Designing a minibinder against the Holliday junction resolvase RecU

The starting design is a helical, 94-residue minibinder that lays its second and third helices against bacterial RecU, a Holliday junction resolvase. All structures and effects on binding described here are computed predictions, not measurements.

Target: MVQDVRGKQLEKQIDHLIKWIDSIGYHGHKNHPKRLNDGKYIEGEPFDFEIFTPSYKCCFDTKECKSNRWSLENAKPHQVDYLKKCKNCGLDAFFLVYFFNYKRLVKFDVDLIIECLSNDVSSLGVDDGKEWKEIYDIKNKGKY

Starting design: MSKEELIKEFLLKVASKIEEIESSGDDDDDDDSIFDAADFLMGDEFDELVKESNGDSKELKFLAYFKLFKAFIRSNGRSKKELIEEIKEAAKDV

This is the structural model for those sequences.
């Protein structure tokens, strides 16, 4: 089995960010697979991470892409369903995809994913998403 | 000291700490030590900087941490030298 060490780096980095956000009194949390009492895993964890600060509330799944385009078969139906429910409640809900070939971390909104799936679009490239800025673009950034 | 100066100084301190570890030769293949160093500096060291500025410690720590996170992503985990360079570039953009 070939293991992608760089994918572990991304999740480890996000895990550090999440733990640190929690340590300063905001909310950062990583969801983990859950097991039933008989040892079977509950499939379909809702999403990997959530971050709540006074000015930004989000939930997202992380994905890694070794190709030039991210295949939407990797946007699992249960992930999309949970993210959409969060979006309906006012959260920023998305897939956060790291493209190794471009060294870019790209945010794909869940509504974009739903639209693409309904139009039989099978993949997305780096220019189809947005940079994840909302966390650090708090209202005072413009005074540089 | 302004918010931008605090964040820039923190990023440069992290880069310097990583350079120190790199030159000592004790850090082969353990990227967890880089995160531990950043976490340590974000604690006491950053609190000292914020105390001098009377700034909002939580927001400044969050912004500084997120810039460090983005630098690590851009370095793609390739080497500590590349990480140091990305952190220094992030400090220039503050």
């Amino acid at each position: 089995m070939v293991q992608d060490v760089r994918g572990k780096q991304l999740e480890k980095q996000i895990d550090h960010l999440i733990k640190w956000i929690d340590s300063i009194g905001y909310h950062g949390h990583k969801n983990h697979p859950k097991r039933l009492n008989d040892g079977k895993y509950i499939e379909g964890e809702p999403f990997d991470f959530e971050i709540f600060t006074p000015s930004y509330k989000c939930c997202f799944d992380t994905k890694e892409c070794k190709s030039n385009r991210w295949s939407l078969e990797n946007a699992k139906p249960h992930q999309v369903d949970y993210l959409k429910k969060c979006k309906n409640c006012g959260l920023d809900a998305f897939f956060l995809v790291y493209f190794f070939n471009y060294k870019r971390l790209v945010k794909f909104d869940v509504d974009l994913i739903i639209e693409c799936l309904s139009n039989d679009v099978s993949s997305l490239g780096v220019d189809d998403g947005k940079e994840w800025k909302e966390i650090y673009d708090i209202k005072n950034k413009g005074k540089y | 000291m302004s918010k931008e100066e605090l964040i820039k100084e923190f990023l440069l301190k992290v880069a310097s700490k990583i350079e120190e570890i790199e030159s000592s030769g004790d850090d082969d293949d353990d990227d967890d030590s880089i995160f531990d160093a950043a976490d340590f500096l974000m604690g006491d060291e950053f609190d000292e900087l914020v105390k001098e500025s009377n700034g909002d410690s939580k927001e400044l720590k969050f912004l500084a941490y997120f810039k460090l996170f983005k630098a690590f992503i851009r370095s793609n985990g390739r080497s500590k030298k590349e990480l140091i360079e990305e952190i220094k570039e992030a400090a220039k953009d503050v």

On the binder's third helix, Phe62, Tyr65, Phe66, Phe69 and Ile73 cover a largely nonpolar stretch of RecU that includes Leu17, Trp20, Ile24, Tyr98 and Ile135. From the second helix, Asp31 and Asp32 form salt bridges with target Lys12, while Phe35 rests against target Lys12, Gln13 and His16.

1. Q: What does Asn76Leu do in the loop after the third helix? A: Predicted affinity rises sharply, and this design becomes the current lead. Asn76 hydrogen-bonds to target Tyr98 and touches Phe100, whereas leucine gives up that bond and nestles against target Gln9, Leu10, Gln13 and Tyr98. The binder shifts, bringing its Ile73 onto target Leu105 and its Gly77 backbone into a hydrogen bond with target Gln9. Nonpolar coverage seems worth more here than the original polar contact.

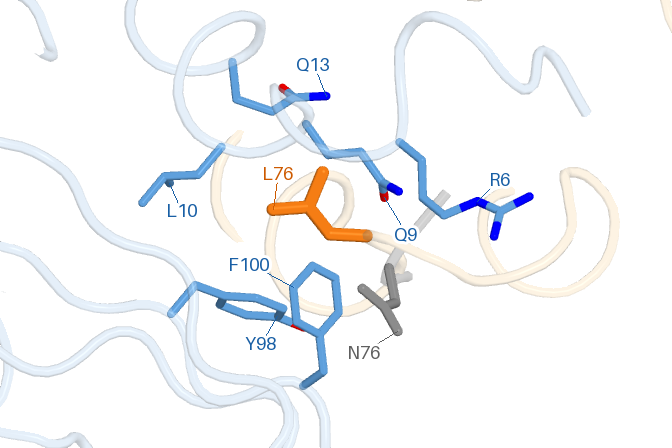
Asn76Leu, with the old side chain gray, the new one orange, and target residues including Gln9, Leu10 and Tyr98 blue. Here and below, any dashes link polar atoms that lie close in one sampled model; a bond that most other predictions lack is treated as absent in the text.

2. Q: How does Phe62Tyr/Phe69Tyr, adding two hydroxyls to the third helix, fare? A: It scores below the current lead. In a shifted pose, position 62 keeps target Ile24 but trades Tyr26, Ile138 and Lys139 for Asn140 and Gly142. Position 69 leaves target Ile14 and Leu17 for Trp20. Burying a hydroxyl without a partner can be costly, but this design alone cannot show which replacement is responsible.

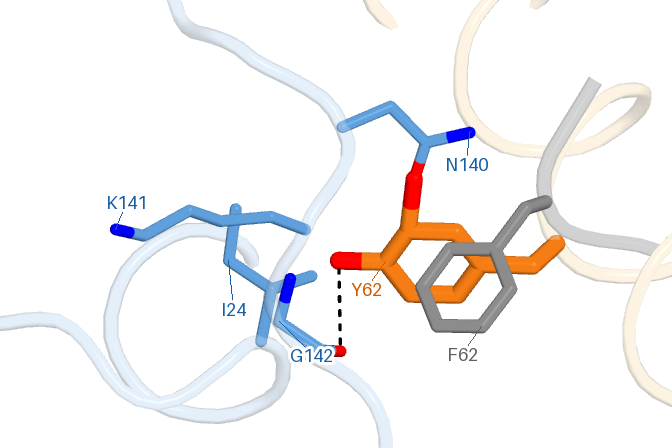
Phe62Tyr near target Ile24, Asn140 and Gly142, with the old binder laid onto the new pose.

3. Q: What happens when Tyr65Phe removes a hydroxyl from the same helix? A: The design is less likely to bind, by the model. Tyr65 lies against target His16, Leu17 and Trp20, hydrogen-bonding to His16 and the Leu17 backbone. Phenylalanine can make neither bond and ends up on target Ile24 as the binder moves, suggesting that the hydroxyl helps position the helix.

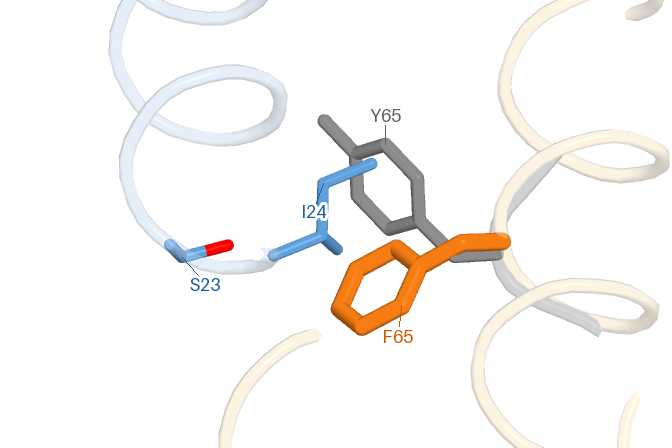
Tyr65Phe near target Ser23 and Ile24, with the old binder laid onto the new pose.

4. Q: Does Lys70Leu, also on the third helix, make a difference? A: It is predicted to be neutral and is not kept. Lysine forms a salt bridge with target Glu131 and touches Tyr136, while leucine meets target Lys133 instead. The pose shifts and binder Phe62 changes partners, so gains and losses may cancel.

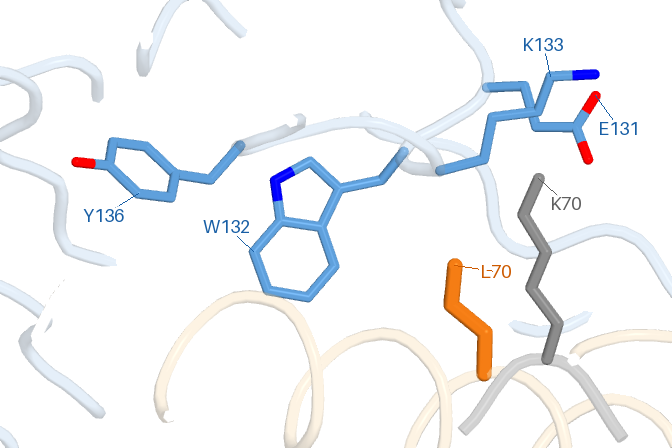
Lys70Leu beside target Glu131, Lys133 and Tyr136.

5. Q: What about Phe62Tyr alone? A: It is predicted to boost binding greatly and joins Asn76Leu in the current lead. The ring stays against target Ile24 and Ile138, exchanges Tyr26 and Lys139 for Trp20, and adds a hydrogen bond to the backbone of target Ile135. Tyrosine probably suits this site because both ring and hydroxyl find partners. The result also points to Phe69Tyr as the liability in design 2, at least in that pairing.

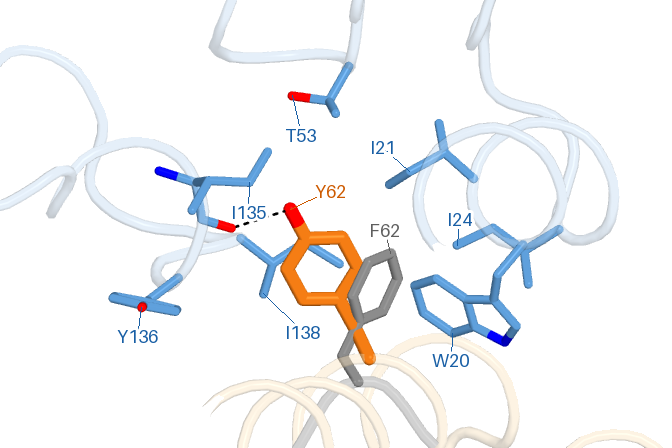
Phe62Tyr among target Trp20, Ile24, Ile135 and Ile138.

6. Q: What comes of Lys61Glu/Arg78Gln, in the third helix and the following loop? A: Predicted affinity falls. Lys61 only grazes target Trp20, and glutamate gains a hydrogen bond to it. Arg78 bonds to the backbone of target Phe100 and leans on Lys103 despite their like charges, whereas glutamine holds no lasting contact. Losing that loop anchor may outweigh the gain, though neither replacement is tested separately.

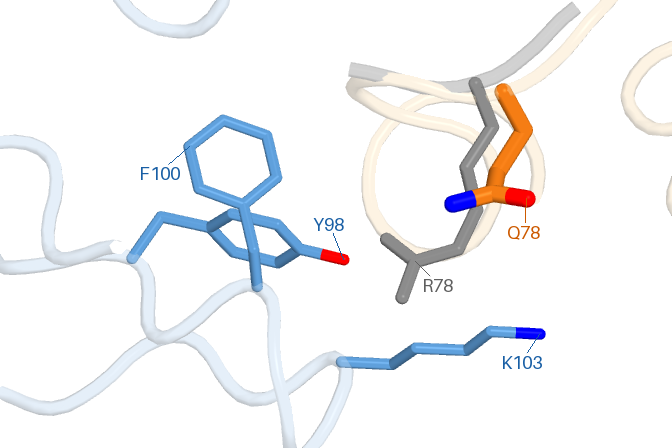
Arg78Gln near target Tyr98, Phe100 and Lys103.

7. Q: How does the binder respond to Phe66Lys/Gly77Lys? A: The pair is predicted to be strongly deleterious. In the current lead, Phe66 sits among target Leu17, Ile135 and Tyr136, and the Gly77 backbone bonds to target Gln9. The variant cannot be placed reliably, so its contacts are unknown. A charge in a nonpolar patch and the loss of a flexible loop glycine are both plausible causes.

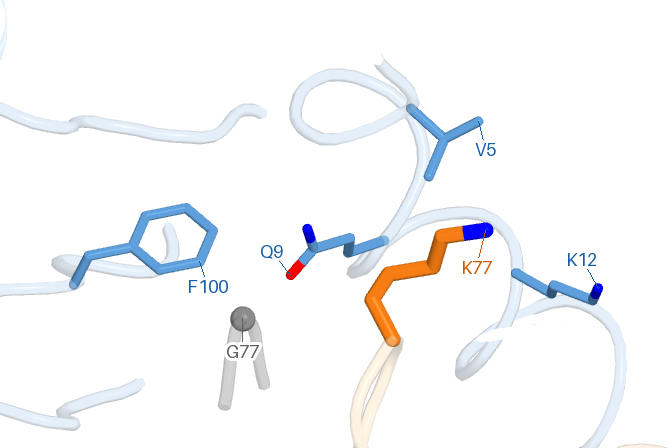
Gly77Lys near target Val5, Gln9, Lys12 and Phe100, with the variant laid onto the earlier design's pose.

8. Q: What is the effect of Asp31Gln on the second helix? A: This replacement is predicted to diminish binding. Both side chains rest against target Lys12, although glutamine lacks the complementary negative charge. Elsewhere, binder Lys58 loses touch with target Tyr26, and binder Glu82 loses a salt bridge to target Lys103. Weaker charge attraction may contribute.

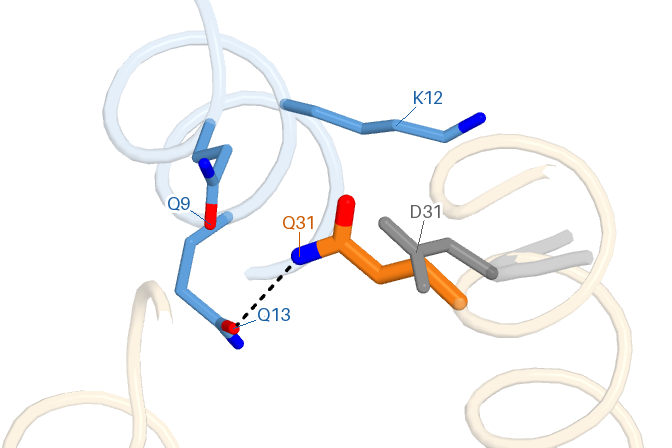
Asp31Gln beside target Gln9, Lys12 and Gln13.

9. Q: And Asp31Gln/Lys58Val, which adds a replacement early in the third helix? A: The pair scores above the current lead, and both replacements are carried forward. Gln31 still touches target Lys12. Lys58 bonds to the backbone of target Ile24 and lies against Tyr26, whereas valine merely brushes Tyr26. Comparison with design 8 credits Lys58Val, at least alongside Gln31, but the reduced contacts do not explain the gain.

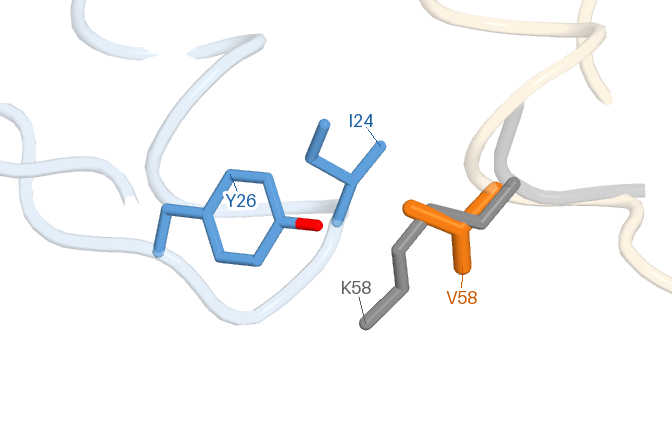
Lys58Val beside target Ile24 and Tyr26.

10. Q: Does Ile21Ala, in a loop of the binder, matter? A: By the model, it makes the design less likely to bind. Neither side chain keeps contact with RecU. Elsewhere, binder Asp39 stops pressing against target His16 and binder Met42 reaches target Trp20. Any effect is presumably indirect, perhaps through the binder's own fold.

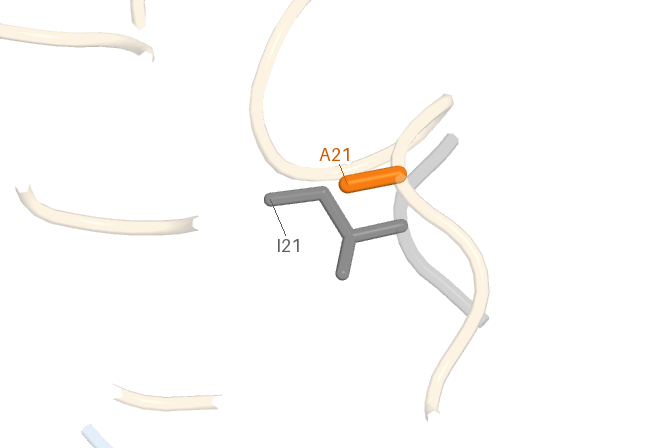
Binder replacement Ile21Ala, with no target residue near enough to draw.

11. Q: What does Arg74Lys do at the end of the third helix? A: Predicted affinity holds about level, and Arg74 stays. Arginine lies near the like-charged target Lys103, while lysine only skims that residue and Tyr98. The positive charge remains and no firm contact forms, which may be why little changes.

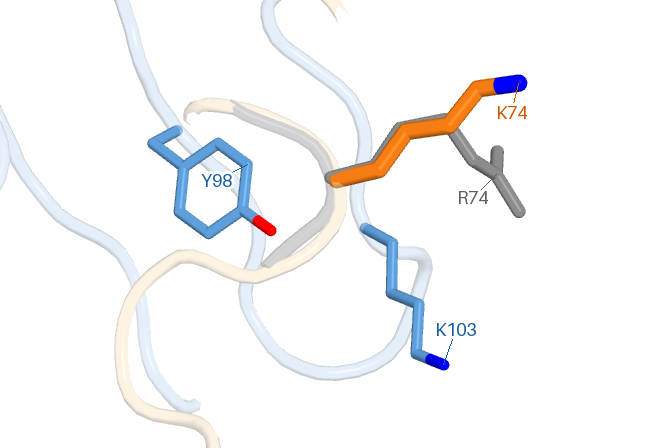
Arg74Lys near target Tyr98 and Lys103.

12. Q: How does Asp93Glu on the fourth helix fare? A: It scores on a par with the current lead and is not adopted. Neither acidic side chain engages the target. The salt bridge from binder Glu82 to target Lys103 returns, without evident benefit.

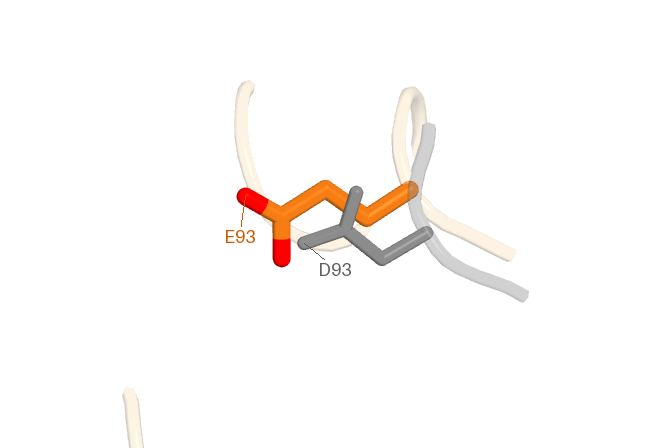
Asp93Glu, with no target residue near enough to draw.

13. Q: What follows from Phe66Leu, in the middle of the third helix? A: Predicted affinity falls. Phenylalanine spans target Leu17, Ile135 and Tyr136, but leucine reaches only Tyr136. Binder Tyr62 also loses contact with target Trp20 and Tyr136. Being nonpolar appears insufficient here without the ring's size and shape.

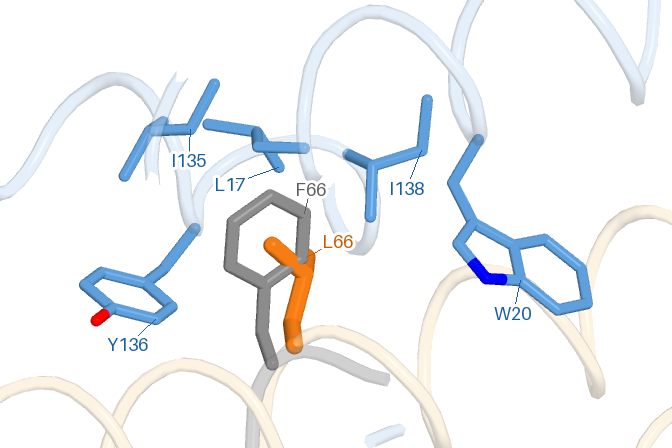
Phe66Leu among target Leu17, Trp20, Ile135 and Tyr136.

14. Q: What does Tyr65Phe do when made in the current lead? A: The design is far less likely to bind, by the model. The ring keeps target Leu17 and Trp20 and adds target Ile21, but loses both its packing and its hydrogen bond with His16. Together with design 3, this suggests that the hydroxyl matters in both backgrounds.

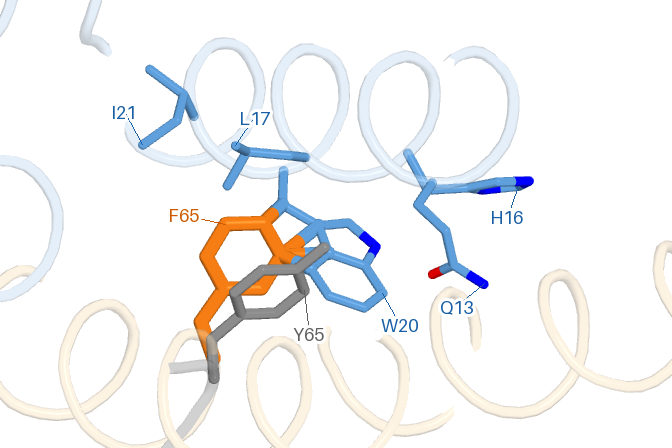
Tyr65Phe among target His16, Leu17, Trp20 and Ile21.

15. Q: What about Phe35Leu/Phe66Leu, one replacement on each contacting helix? A: The combination is predicted to be deleterious. Leu35 retains target Lys12 and His16 and bonds to His16 through its backbone, but drops the contact Phe35 makes with Gln13. Leu66 again reaches only target Tyr136. Since Phe66Leu alone also scores below the current lead, the part played by Phe35Leu is unclear.

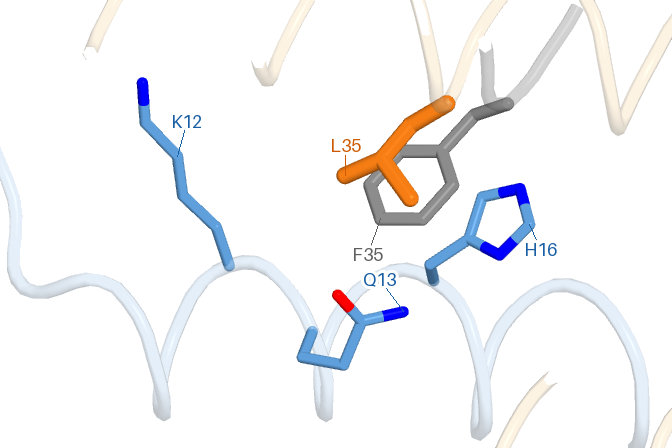
Phe35Leu beside target Lys12, Gln13 and His16.

16. Q: Does Leu63Ala on the third helix change anything? A: It is predicted to leave binding about the same, so the current lead stands. Although Leu63 touches target Tyr136 in the starting design, neither leucine nor alanine has a stable target contact now, which probably explains the tolerance.

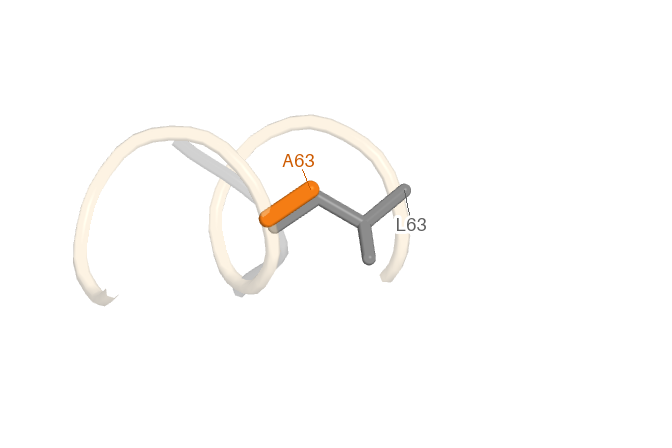
Leu63Ala, with no target residue near enough to draw.

The best design overall is design 9, carrying Asp31Gln/Lys58Val/Phe62Tyr/Asn76Leu. Its predicted affinity is far above that of the starting design, and its interface is modelled with confidence.

Final design: MSKEELIKEFLLKVASKIEEIESSGDDDDDQDSIFDAADFLMGDEFDELVKESNGDSVELKYLAYFKLFKAFIRSLGRSKKELIEEIKEAAKDV

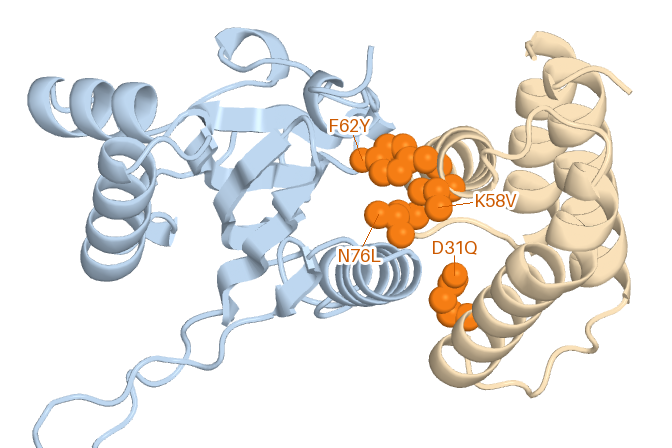
The final complex, with the target pale blue, the binder pale orange, and side chains that differ from the start as orange spheres.

Against RecU, the predictions favor an aromatic helix face with well-placed hydroxyls. On the binder, that means tyrosine at 62 to reach the target's Ile135 backbone, tyrosine at 65 to reach target His16, and phenylalanine at 66 and probably 69 to cover the nonpolar surface around target Leu17. They also favor leucine at 76 against target Leu10 and Tyr98, and valine at 58 when paired with Gln31. Binder Asp32, Phe35, Asp39, Phe72 and Ile73 supply further contacts whose individual worth is untested, while positions 63, 70, 74 and 93 tolerate the replacements tried.

The predictions argue against removing the hydroxyl at 65, shrinking the ring at 66 to leucine, or trimming the binder's own Ile21. With less certainty, because the evidence comes from paired replacements, they also disfavor a hydroxyl at 69, a positive charge at 66, and disturbing the loop contacts of binder Gly77 and Arg78.